# Engineering a minibinder against a YgjP-like metallopeptidase domain

The surface covered by the binder centred on an exposed β-strand, flanked by histidine-bearing helices, a basic patch and a hydrophobic N-terminal segment. It belonged to a YgjP-like metallopeptidase domain-containing protein from Hyphomicrobiales. All structures and outcomes were computed rather than measured, with each effect judged by comparing predicted interfaces.

Target sequence: MALKLFKNFGIKKPSKNAMYSWQRHLEIDGERIPVKVTENPRSTRLTLRLVPGGKSLKVTMPPHVDGKQLDDFLERNKNWVAAKRARLPKAVQAGEGATIPFLGVDHRIIHLDRLRGIVEIKEVAGEQCILVPGEPEHIPRKVETFMKKQARLQLNDAVSRYSKVLGVSAKSIRITDTTSRWGSCSTTRTLSFSWRIIMAPPEVLDYLAAHEVAHLREMNHSDRFWNHVRDICPDMELQKSWLRTNGARLHAVELG

Starting binder sequence: MKYYIEVVPAINNELDDVVFLFLYDKKTGKLLEEIEFYTSFDEVIELLDENLDEEEIKIKYYKQ

Computed backbone of the complex, before any changes:
């Protein structure tokens, strides 16, 4: 499938040394599996891998590969993908009794047998717990709402602190349910974050906030940008490493 | 004008520093295309400025 940007609007592809990615889907056993396709000028052949957790695929392709060749490649490999996914543990819904991370620490979800109340964090018998009142069938939704609220609170605080240090201000902060990115900064100074960052340790969430705040000074990922991040978040490499290692696991948690 | 584009620096799930381009249908607001560029924000803007048909596409947000 040719990208509309290049085909329909007469926009030339980036230079032959440039790399770019887009999303598509592959149908397997009635399920639509996301596929991230990367055109990489240094690649000499199509390659395919299953993302840890098995919910998506990654394809690297050379520049000379067309849409039909890509379609044929994916079709030829459907059985391999199905077989690899069948060997993975199934994802666990975040309902009663499930364990999910919150601020880098595993928490067990416990239903409170009462109609009213708020979701709260409490240590019970030496175990960190998320206590959820109301109807049991609403637990995943209530946990998701709680986590999004906590993400907003933590990110508002971190953005405020880093903005003061850099002498900048965001127009707004958005907590999103995007599946492609952890954070971004729009040209109108809206900072956007995946709510799933609330499951990471607080210092990792802090790093993500610092990264997006630095874009209020520099939109390019230039030396100037990295100097800003390093100045306000000197342990950035440790936090980036944690997220690189653990990020897929955070995306695998299913709520709501 | 039938379409608009957003260009947004971001950190993706692989922790790569990328520049997203989002192509929308102006009338419906529907996202038509999402592309990650591994080049600079300025380079993506230049790519669009060099080739953009302003009668069909407008960049929705101004860069500084």
């Amino acid at each position: 499938m040719a990208l509309k940007l290049f085909k329909n609007f007469g926009i030339k592809k980036p230079s032959k040394n440039a790399m770019y990615s887009w999303q598509r889907h592959l149908e397997i056993d009635g399920e639509r599996i996301p596929v991230k396709v990367t055109e990489n000028p240094r690649s000499t052949r199509l390659t395919l891998r299953l993302v840890p957790g098995g919910k998506s695929l990654k394809v690297t392709m050379p520049p000379h590969v067309d849409g039909k060749q890509l379609d044929d490649f994916l079709e030829r490999n459907k059985n391999w993908v199905a077989a690899k996914r069948a060997r993975l543990p199934k994802a666990v819904q975040a309902g009663e009794g499930a364990t999910i991370p919150f601020l880098g620490v595993d928490h067990r979800i416990i239903h409170l047998d009462r109609l009213r109340g708020i979701v709260e964090i409490k240590e019970v018998a030496g175990e960190q717990c998320i206590l959820v009142p109301g109807e049991p069938e609403h637990i995943p939704r209530k946990v998701e709402t709680f986590m999004k609220k906590q993400a907003r609170l933590q990110l508002n605080d971190a953005v405020s602190r880093y903005s003061k240090v850099l002498g900048v201000s965001a127009k707004s902060i958005r907590i999103t349910d995007t599946t492609s990115r952890w954070g971004s900064c729009s040209t109108t100074r809206t900072l956007s974050f995946s709510w799933r960052i609330i499951m990471a340790p607080p210092e990792v969430l802090d790093y993500l906030a610092a990264h997006e705040v630095a874009h209020l000074r520099e939109m390019n990922h230039s030396d100037r940008f990295w100097n800003h991040v390093r100045d306000i978040c000197p342990d950035m490499e440790l936090q980036k490493s944690w997220l690189r290692t653990n990020g897929a696991r955070l995306h695998a948690v299913e709520l709501g | 004008m039938k379409y608009y584009i957003e260009v947004v620096p971001a950190i993706n799930n692989e922790l790569d520093d990328v520049v997203f381009l989002f192509l929308y249908d102006k009338k419906t607001g529907k996202l038509l295309e999402e592309i990650e560029f591994y080049t600079s924000f300025d380079e993506v803007i230049e790519l669009l400025d060099e080739n953009l048909d302003e009668e069909e596409i407008k960049i929705k947000y101004y860069k500084q």

The 64-residue binder had four strands and a helix, and its first strand paired with the target's exposed strand. Each trial introduced mutations into the running best, initially the starting design.

## Trial 1

With I11→K + I35→S + Y61→V applied, predicted binding was greatly reduced. Binder I11, on strand 1, had made backbone hydrogen bonds with target W182 and G183 and rested against H211. Binder I35, on strand 3, had met target L3, L5 and Y20, whereas binder Y61 was peripheral.

The variant could not be placed reliably. Burying a charge at position 11 or losing hydrophobic surface at position 35 could each have been responsible.

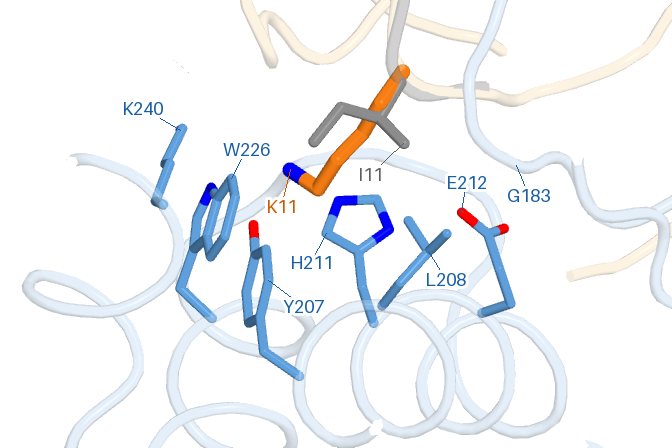
Binder I11→K overlaid on the earlier pose, with the old side chain gray, the new one orange and target residues, including G183, H211 and E212, blue. Here and below, any dashes link polar atoms that lie close in one sampled model; some don't hold up in repeat predictions, and the text doesn't count them.

## Trial 2

Taken as a whole, the A10→L + L23→A + L48→K variant was predicted to bind far less tightly than the running best. Binder A10, on strand 1, had fitted against target R181 and S184. Binder L23, on strand 2, had contacted target F9, while L48 in the binder's helix grazed target L5 and I11.

No dependable complex emerged. Leucine may have crowded the paired strands, and the other mutations removed nonpolar surface facing the target's N-terminal segment.

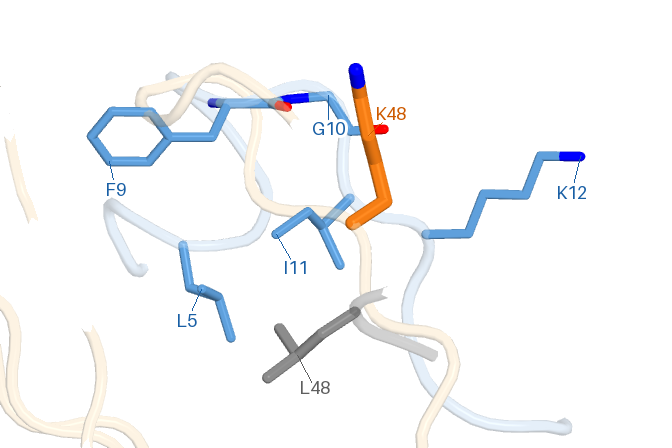
Binder L48→K overlaid on the earlier pose, near target L5, F9, I11 and K12.

## Trial 3

N12→K + D17→E + K63→Q made the design a much looser binder in the prediction. Binder D17, on strand 2, had lain against target H221 and W226, with a hydrogen bond to H211 and a salt bridge to K240. Binder N12 and K63 had made only glancing contact.

The variant's position was uncertain. Glutamate kept the charge but may have been too long for the site, and lysine at position 12 may have been repelled by target K36 and R181.

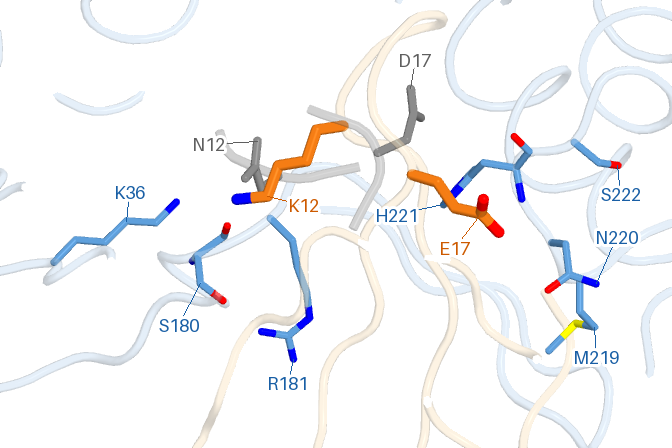
Binder N12→K + D17→E overlaid on the earlier pose, near target K36, R181, N220 and H221.

## Trial 4

After F22→L + Y62→E, the binder was expected to bind about as before, and neither mutation was kept. Leucine on strand 2 scarcely reached target R181, against which the phenylalanine had packed. Near the binder's C-terminus, position 62 lost its backbone hydrogen bond to target T187. New contacts elsewhere, with target L5 and S184, may have compensated.

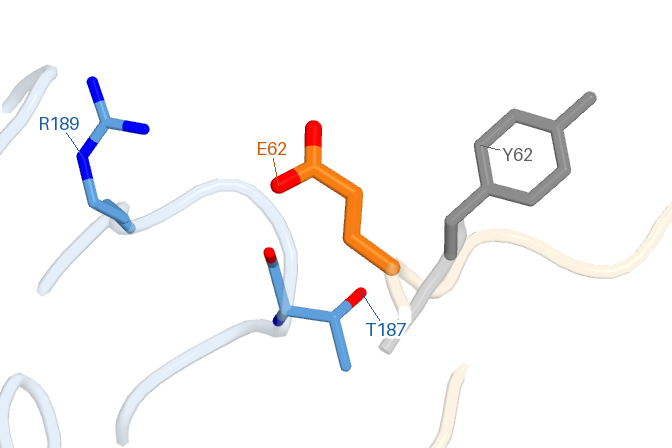
Binder Y62→E beside target T187 and R189.

## Trial 5

Modeling suggested that, upon P9→V + K30→E + I57→V, the binder gained affinity, and this variant became the running best. On strand 1, V9 preserved proline's backbone pairing with target C185 and its contacts with H215 and M219, and added packing against C185. Binder E6 gained hydrogen bonds to target S186 and T188, although binder D17 lost its bond to target H211.

Valine suits β-strands much better than proline, making it a plausible source of the gain. Binder position 30 stayed clear of the target and position 57 still met target F9, but no mutation was tested separately.

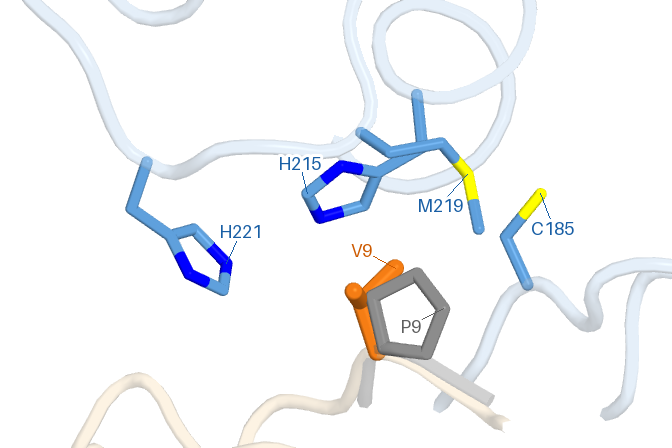
Binder P9→V among target C185, H215, M219 and H221.

## Trial 6

With N13→Y + L52→V applied, predicted binding was roughly maintained, and the running best stood. Binder N13, in the loop after strand 1, had hydrogen-bonded to target T179, S180 and H251. Tyrosine spread across target T178 through W182 and bonded to S194. Meanwhile, binder V52 no longer reached target I11, and binder E6 lost its hydrogen bonds. Gains and losses may have cancelled.

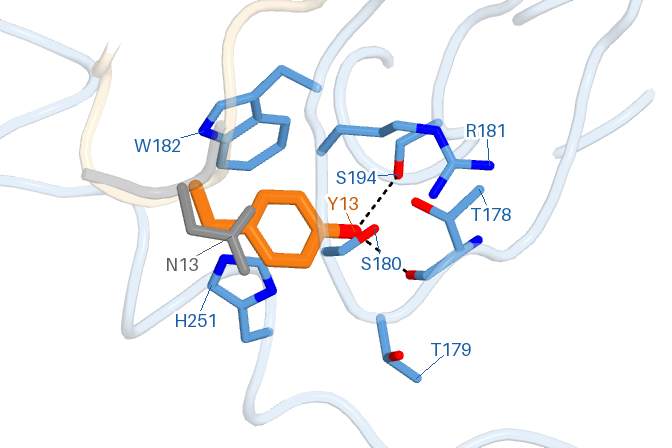
Binder N13→Y beside target T178 through W182, S194 and H251.

## Trial 7

The E6→A + F22→Y variant was predicted to bind far less tightly than the running best. Alanine removed the side-chain hydrogen bonds from binder strand 1 to target S186 and T188, and the binder's tail lost contact with target T188 and R189. Tyrosine exchanged packing against target R181 for a hydrogen bond.

The E6 bonds had also disappeared in trial 6 without a net penalty, so their loss seemed an incomplete explanation. The lost packing or the added hydroxyl may also have mattered.

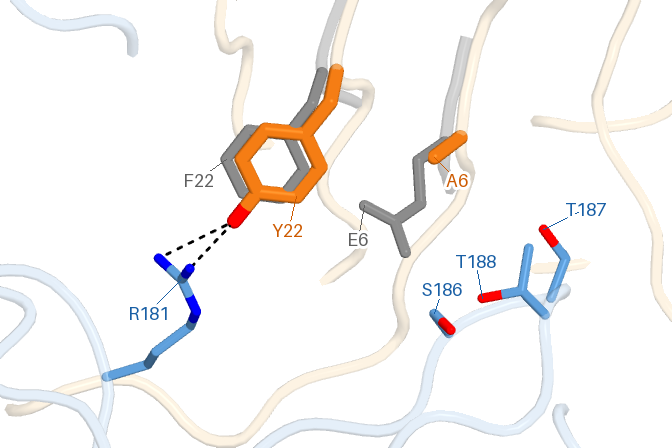
Binder E6→A + F22→Y with target R181, S186, T187 and T188.

## Trial 8

N13→Q + Y38→L made the modelled binder neither clearly tighter nor looser, and was not retained. The longer glutamine reached target P52 and hydrogen-bonded to T179, R181, W182 and H251. In the loop after strand 3, leucine gave up tyrosine's contacts with target M19, Y20, S21 and K36. A better fit in one loop may have offset a poorer fit in the other.

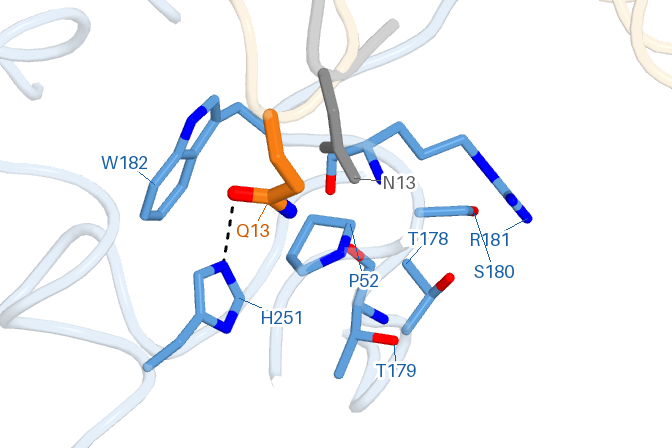
Binder N13→Q near target P52, T179, R181, W182 and H251.

## Trial 9

After E6→D + L15→Q + E33→L, the binder was expected to bind more loosely. The shorter aspartate failed to hydrogen-bond to target S186 and T188. On strand 2, Q15 still met target L243 and R244, but placed a polar amide where leucine had offered hydrocarbon. On strand 3, L33 contacted target L5 and F9 but could not accept hydrogen bonds from the backbone of target K4 and L5, as glutamate had. Any of these changes could have contributed.

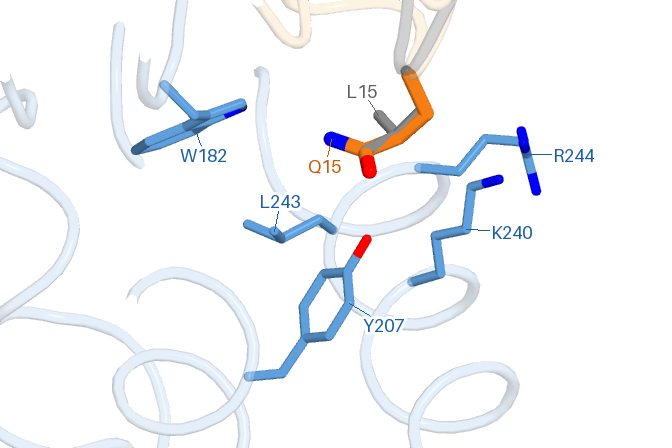
Binder L15→Q among target W182, Y207, K240, L243 and R244.

## Trial 10

Modeling suggested that, upon F41→Y + D42→E + L52→M, the binder lost affinity. In the binder's helix, F41 and D42 had both hydrogen-bonded through their backbones to target N220. Both bonds disappeared, although Y41 still packed against target T187, M219 and N220, and E42 kept a side-chain bond to N220. Binder M52 continued to touch target I11. Even these conservative substitutions may have disturbed the seating of the helix.

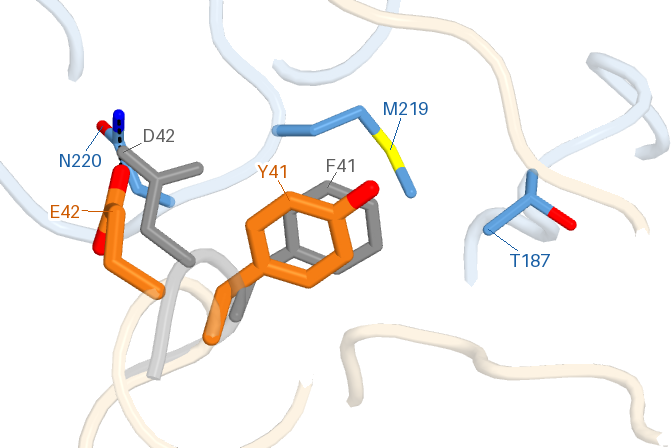
Binder F41→Y + D42→E beside target T187, M219 and N220.

## Trial 11

With F20→N + I59→T applied, computed binding was about the same, and the running best was unchanged. Binder F20, on strand 2, had covered target S180 and R181, whereas asparagine only brushed R181. Position 59, on strand 4, had little contact to lose. The ring appeared dispensable here, perhaps because the binder's tail gained contacts with target T187.

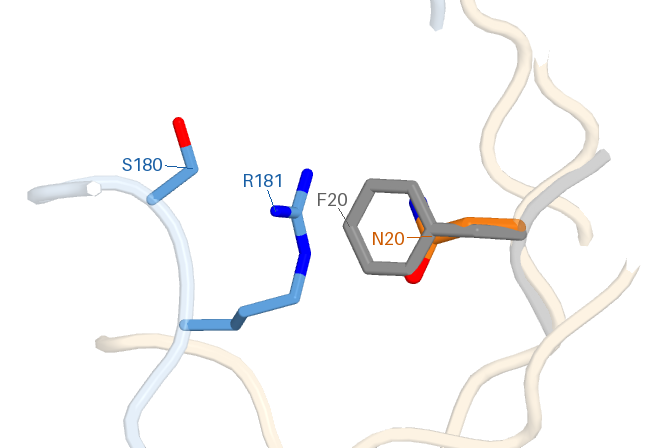
Binder F20→N facing target S180 and R181.

## Trial 12

Taken as a whole, the N13→K + E14→F + I35→F variant was predicted to bind less tightly than the running best. Binder K13 kept only the backbone bond to target S180. F14 packed against target V51 and K58 but forfeited glutamate's salt bridges to K36 and K58. The loop thus turned positive beside a basic patch, probably an unfavorable pairing. Binder F35 also lost isoleucine's packing against target L3, L5 and Y20, suggesting that the ring fitted poorly.

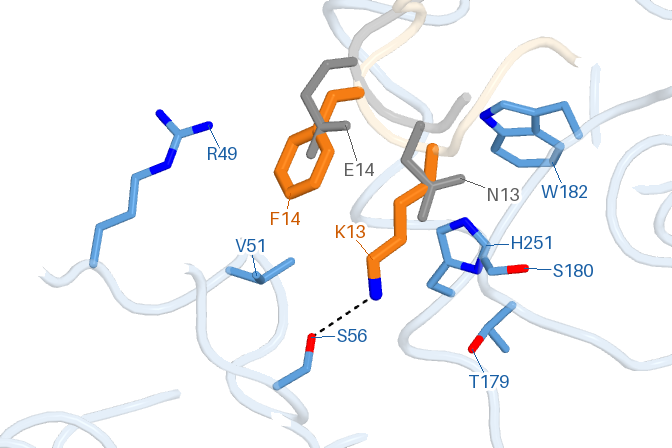
Binder N13→K + E14→F near target R49, V51, S180, W182 and H251.

## Trial 13

N13→S + L23→W + L52→V left the predicted binding neither tighter nor looser, and was not carried forward. Serine retained only the backbone bond to target S180, suggesting that asparagine's side-chain bonds were not essential. Binder W23 reached target L5 as well as F9, and binder V52 still touched target I11. Binder E6 again lost its hydrogen bonds without a net cost.

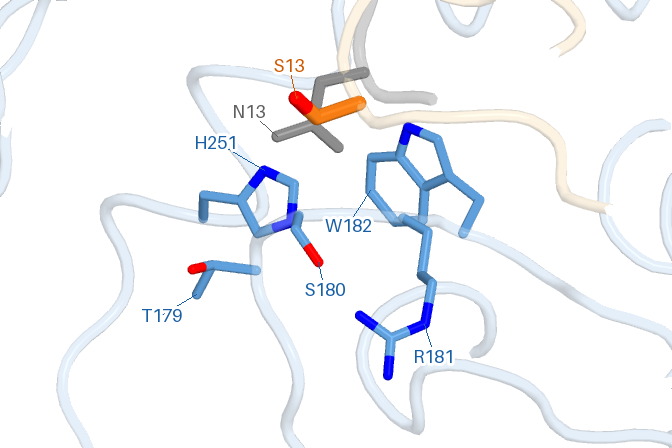
Binder N13→S beside target T179 through W182 and H251.

## Trial 14

After V7→L + A10→M + L32→Y, the binder was expected to bind much more loosely. Binder V7, on strand 1, had paired through its backbone with target T187, while binder L32 had only skimmed target K4.

No reliable arrangement was found. As in trial 2, a larger residue had replaced the alanine facing target R181 and S184, which again suggested crowding. Leucine's weaker preference for strands may have added a cost at position 7.

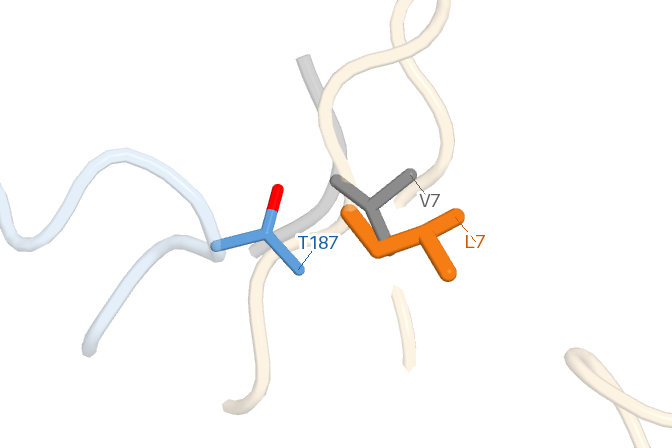
Binder V7→L next to target T187.

## Trial 15

Modeling suggested that, upon N13→E + L47→F, the binder gained affinity, and both mutations entered the running best. Binder E13 kept the backbone bond to target S180 and formed salt bridges with K36 and K58, while its neighbor E14 gave up the bridge to K36. In the binder's helix, F47 extended leucine's contact with target I11 to K12 and P14.

An acid plausibly suited the basic patch, and a broad ring the target's N-terminal loop. Their contributions could not be separated.

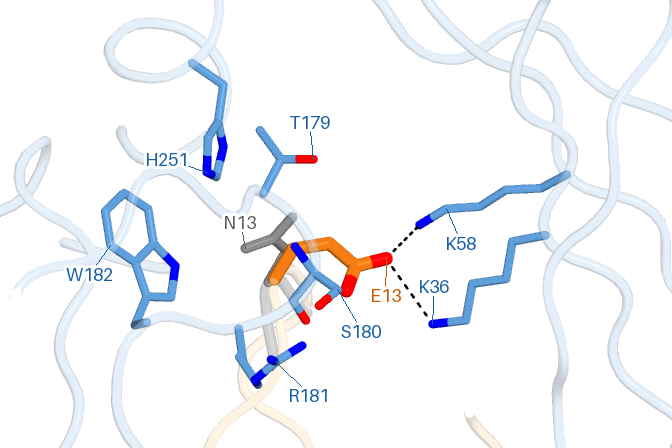
Binder N13→E with target K36, K58, S180 and H251.

## Trial 16

With A10→V + F41→K applied, predicted binding was sharply reduced. Binder A10 had sat against target R181 and S184, and binder F41 against target T187, M219 and N220. The variant had no trustworthy placement.

Leucine, methionine and valine at position 10 had now each accompanied a large loss, implying little spare room. However, lysine's charge beside target M219 offered another possible cause.

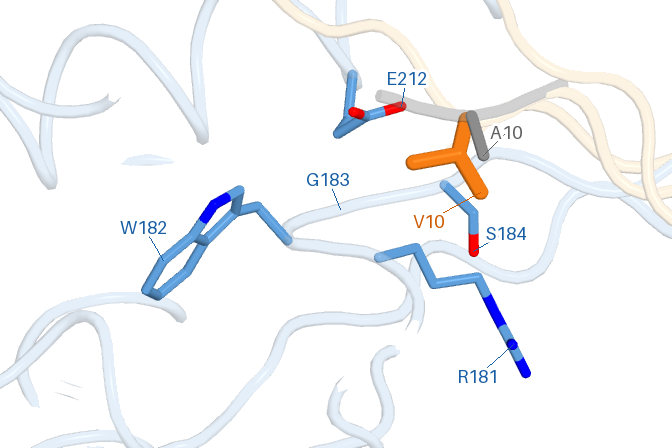
Binder A10→V overlaid on the earlier pose, near target R181 through S184 and E212.

## Trial 17

The V8→A + I35→L variant was predicted to bind more tightly than the running best, and replaced it. On strand 1, A8 kept valine's contact with target S186 but left S184. On strand 3, L35 retained target L3 and exchanged L5 and Y20 for F6. Binder E6 also gained packing against target T188. A more comfortable fit was possible, but the contacts did not clearly explain the gain.

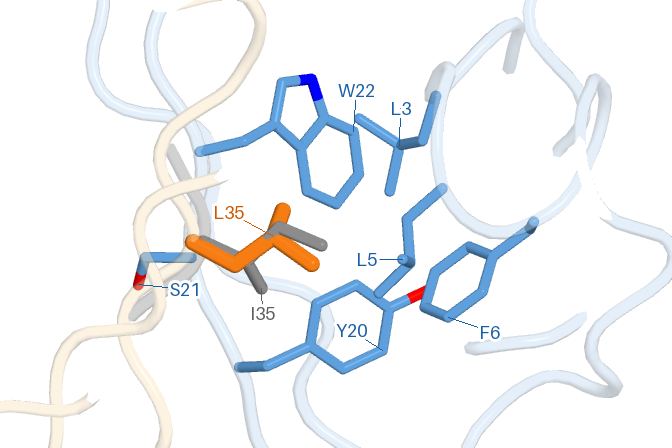
Binder I35→L among target L3, L5, F6 and Y20.

## What the target asked of a binder

The overall best design came from trial 17 and carried V8→A + P9→V + N13→E + K30→E + I35→L + L47→F + I57→V. Its interface was modelled with confidence, and its predicted binding was far better than that of the starting design.

Final binder sequence: MKYYIEVAVAINEELDDVVFLFLYDKKTGELLEELEFYTSFDEVIEFLDENLDEEEVKIKYYKQ

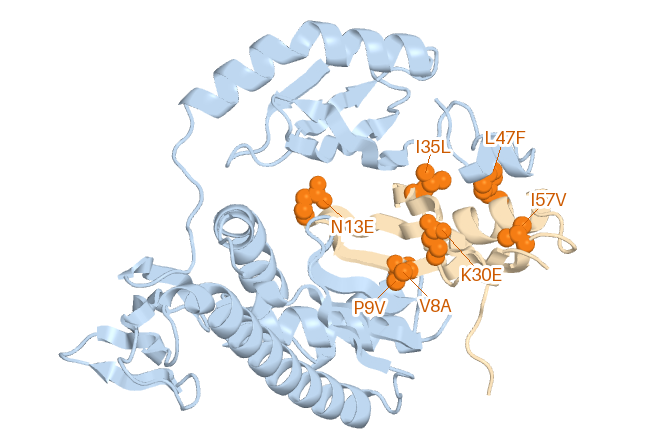
The final complex, with the target pale blue, the binder pale orange and side chains that differ from the start as orange spheres.

Because mutations always came in groups, the preferences at single positions remained inferences. The predictions favored a first strand paired with the target's W182 to T187 segment, with β-branched residues at binder positions 7, 9 and 11, alanines at 8 and 10, and glutamate at 6. They also favored glutamates at 13 and 14, facing target K36, R49 and K58, although position 13 tolerated several neutral residues.

Around this core, binder L35 and F47 supplied aliphatic and aromatic cover for the target's N-terminal segment. Binder F41 and D42 seated the helix at target M219 and N220, while binder L15 and D17 lay against target L243 and W226, respectively.

The predictions argued most consistently against enlarging position 10. They also cautioned against lysine at positions 11 to 13, serine or phenylalanine at 35, a shorter side chain at 6, and changes to the pair at 41 and 42.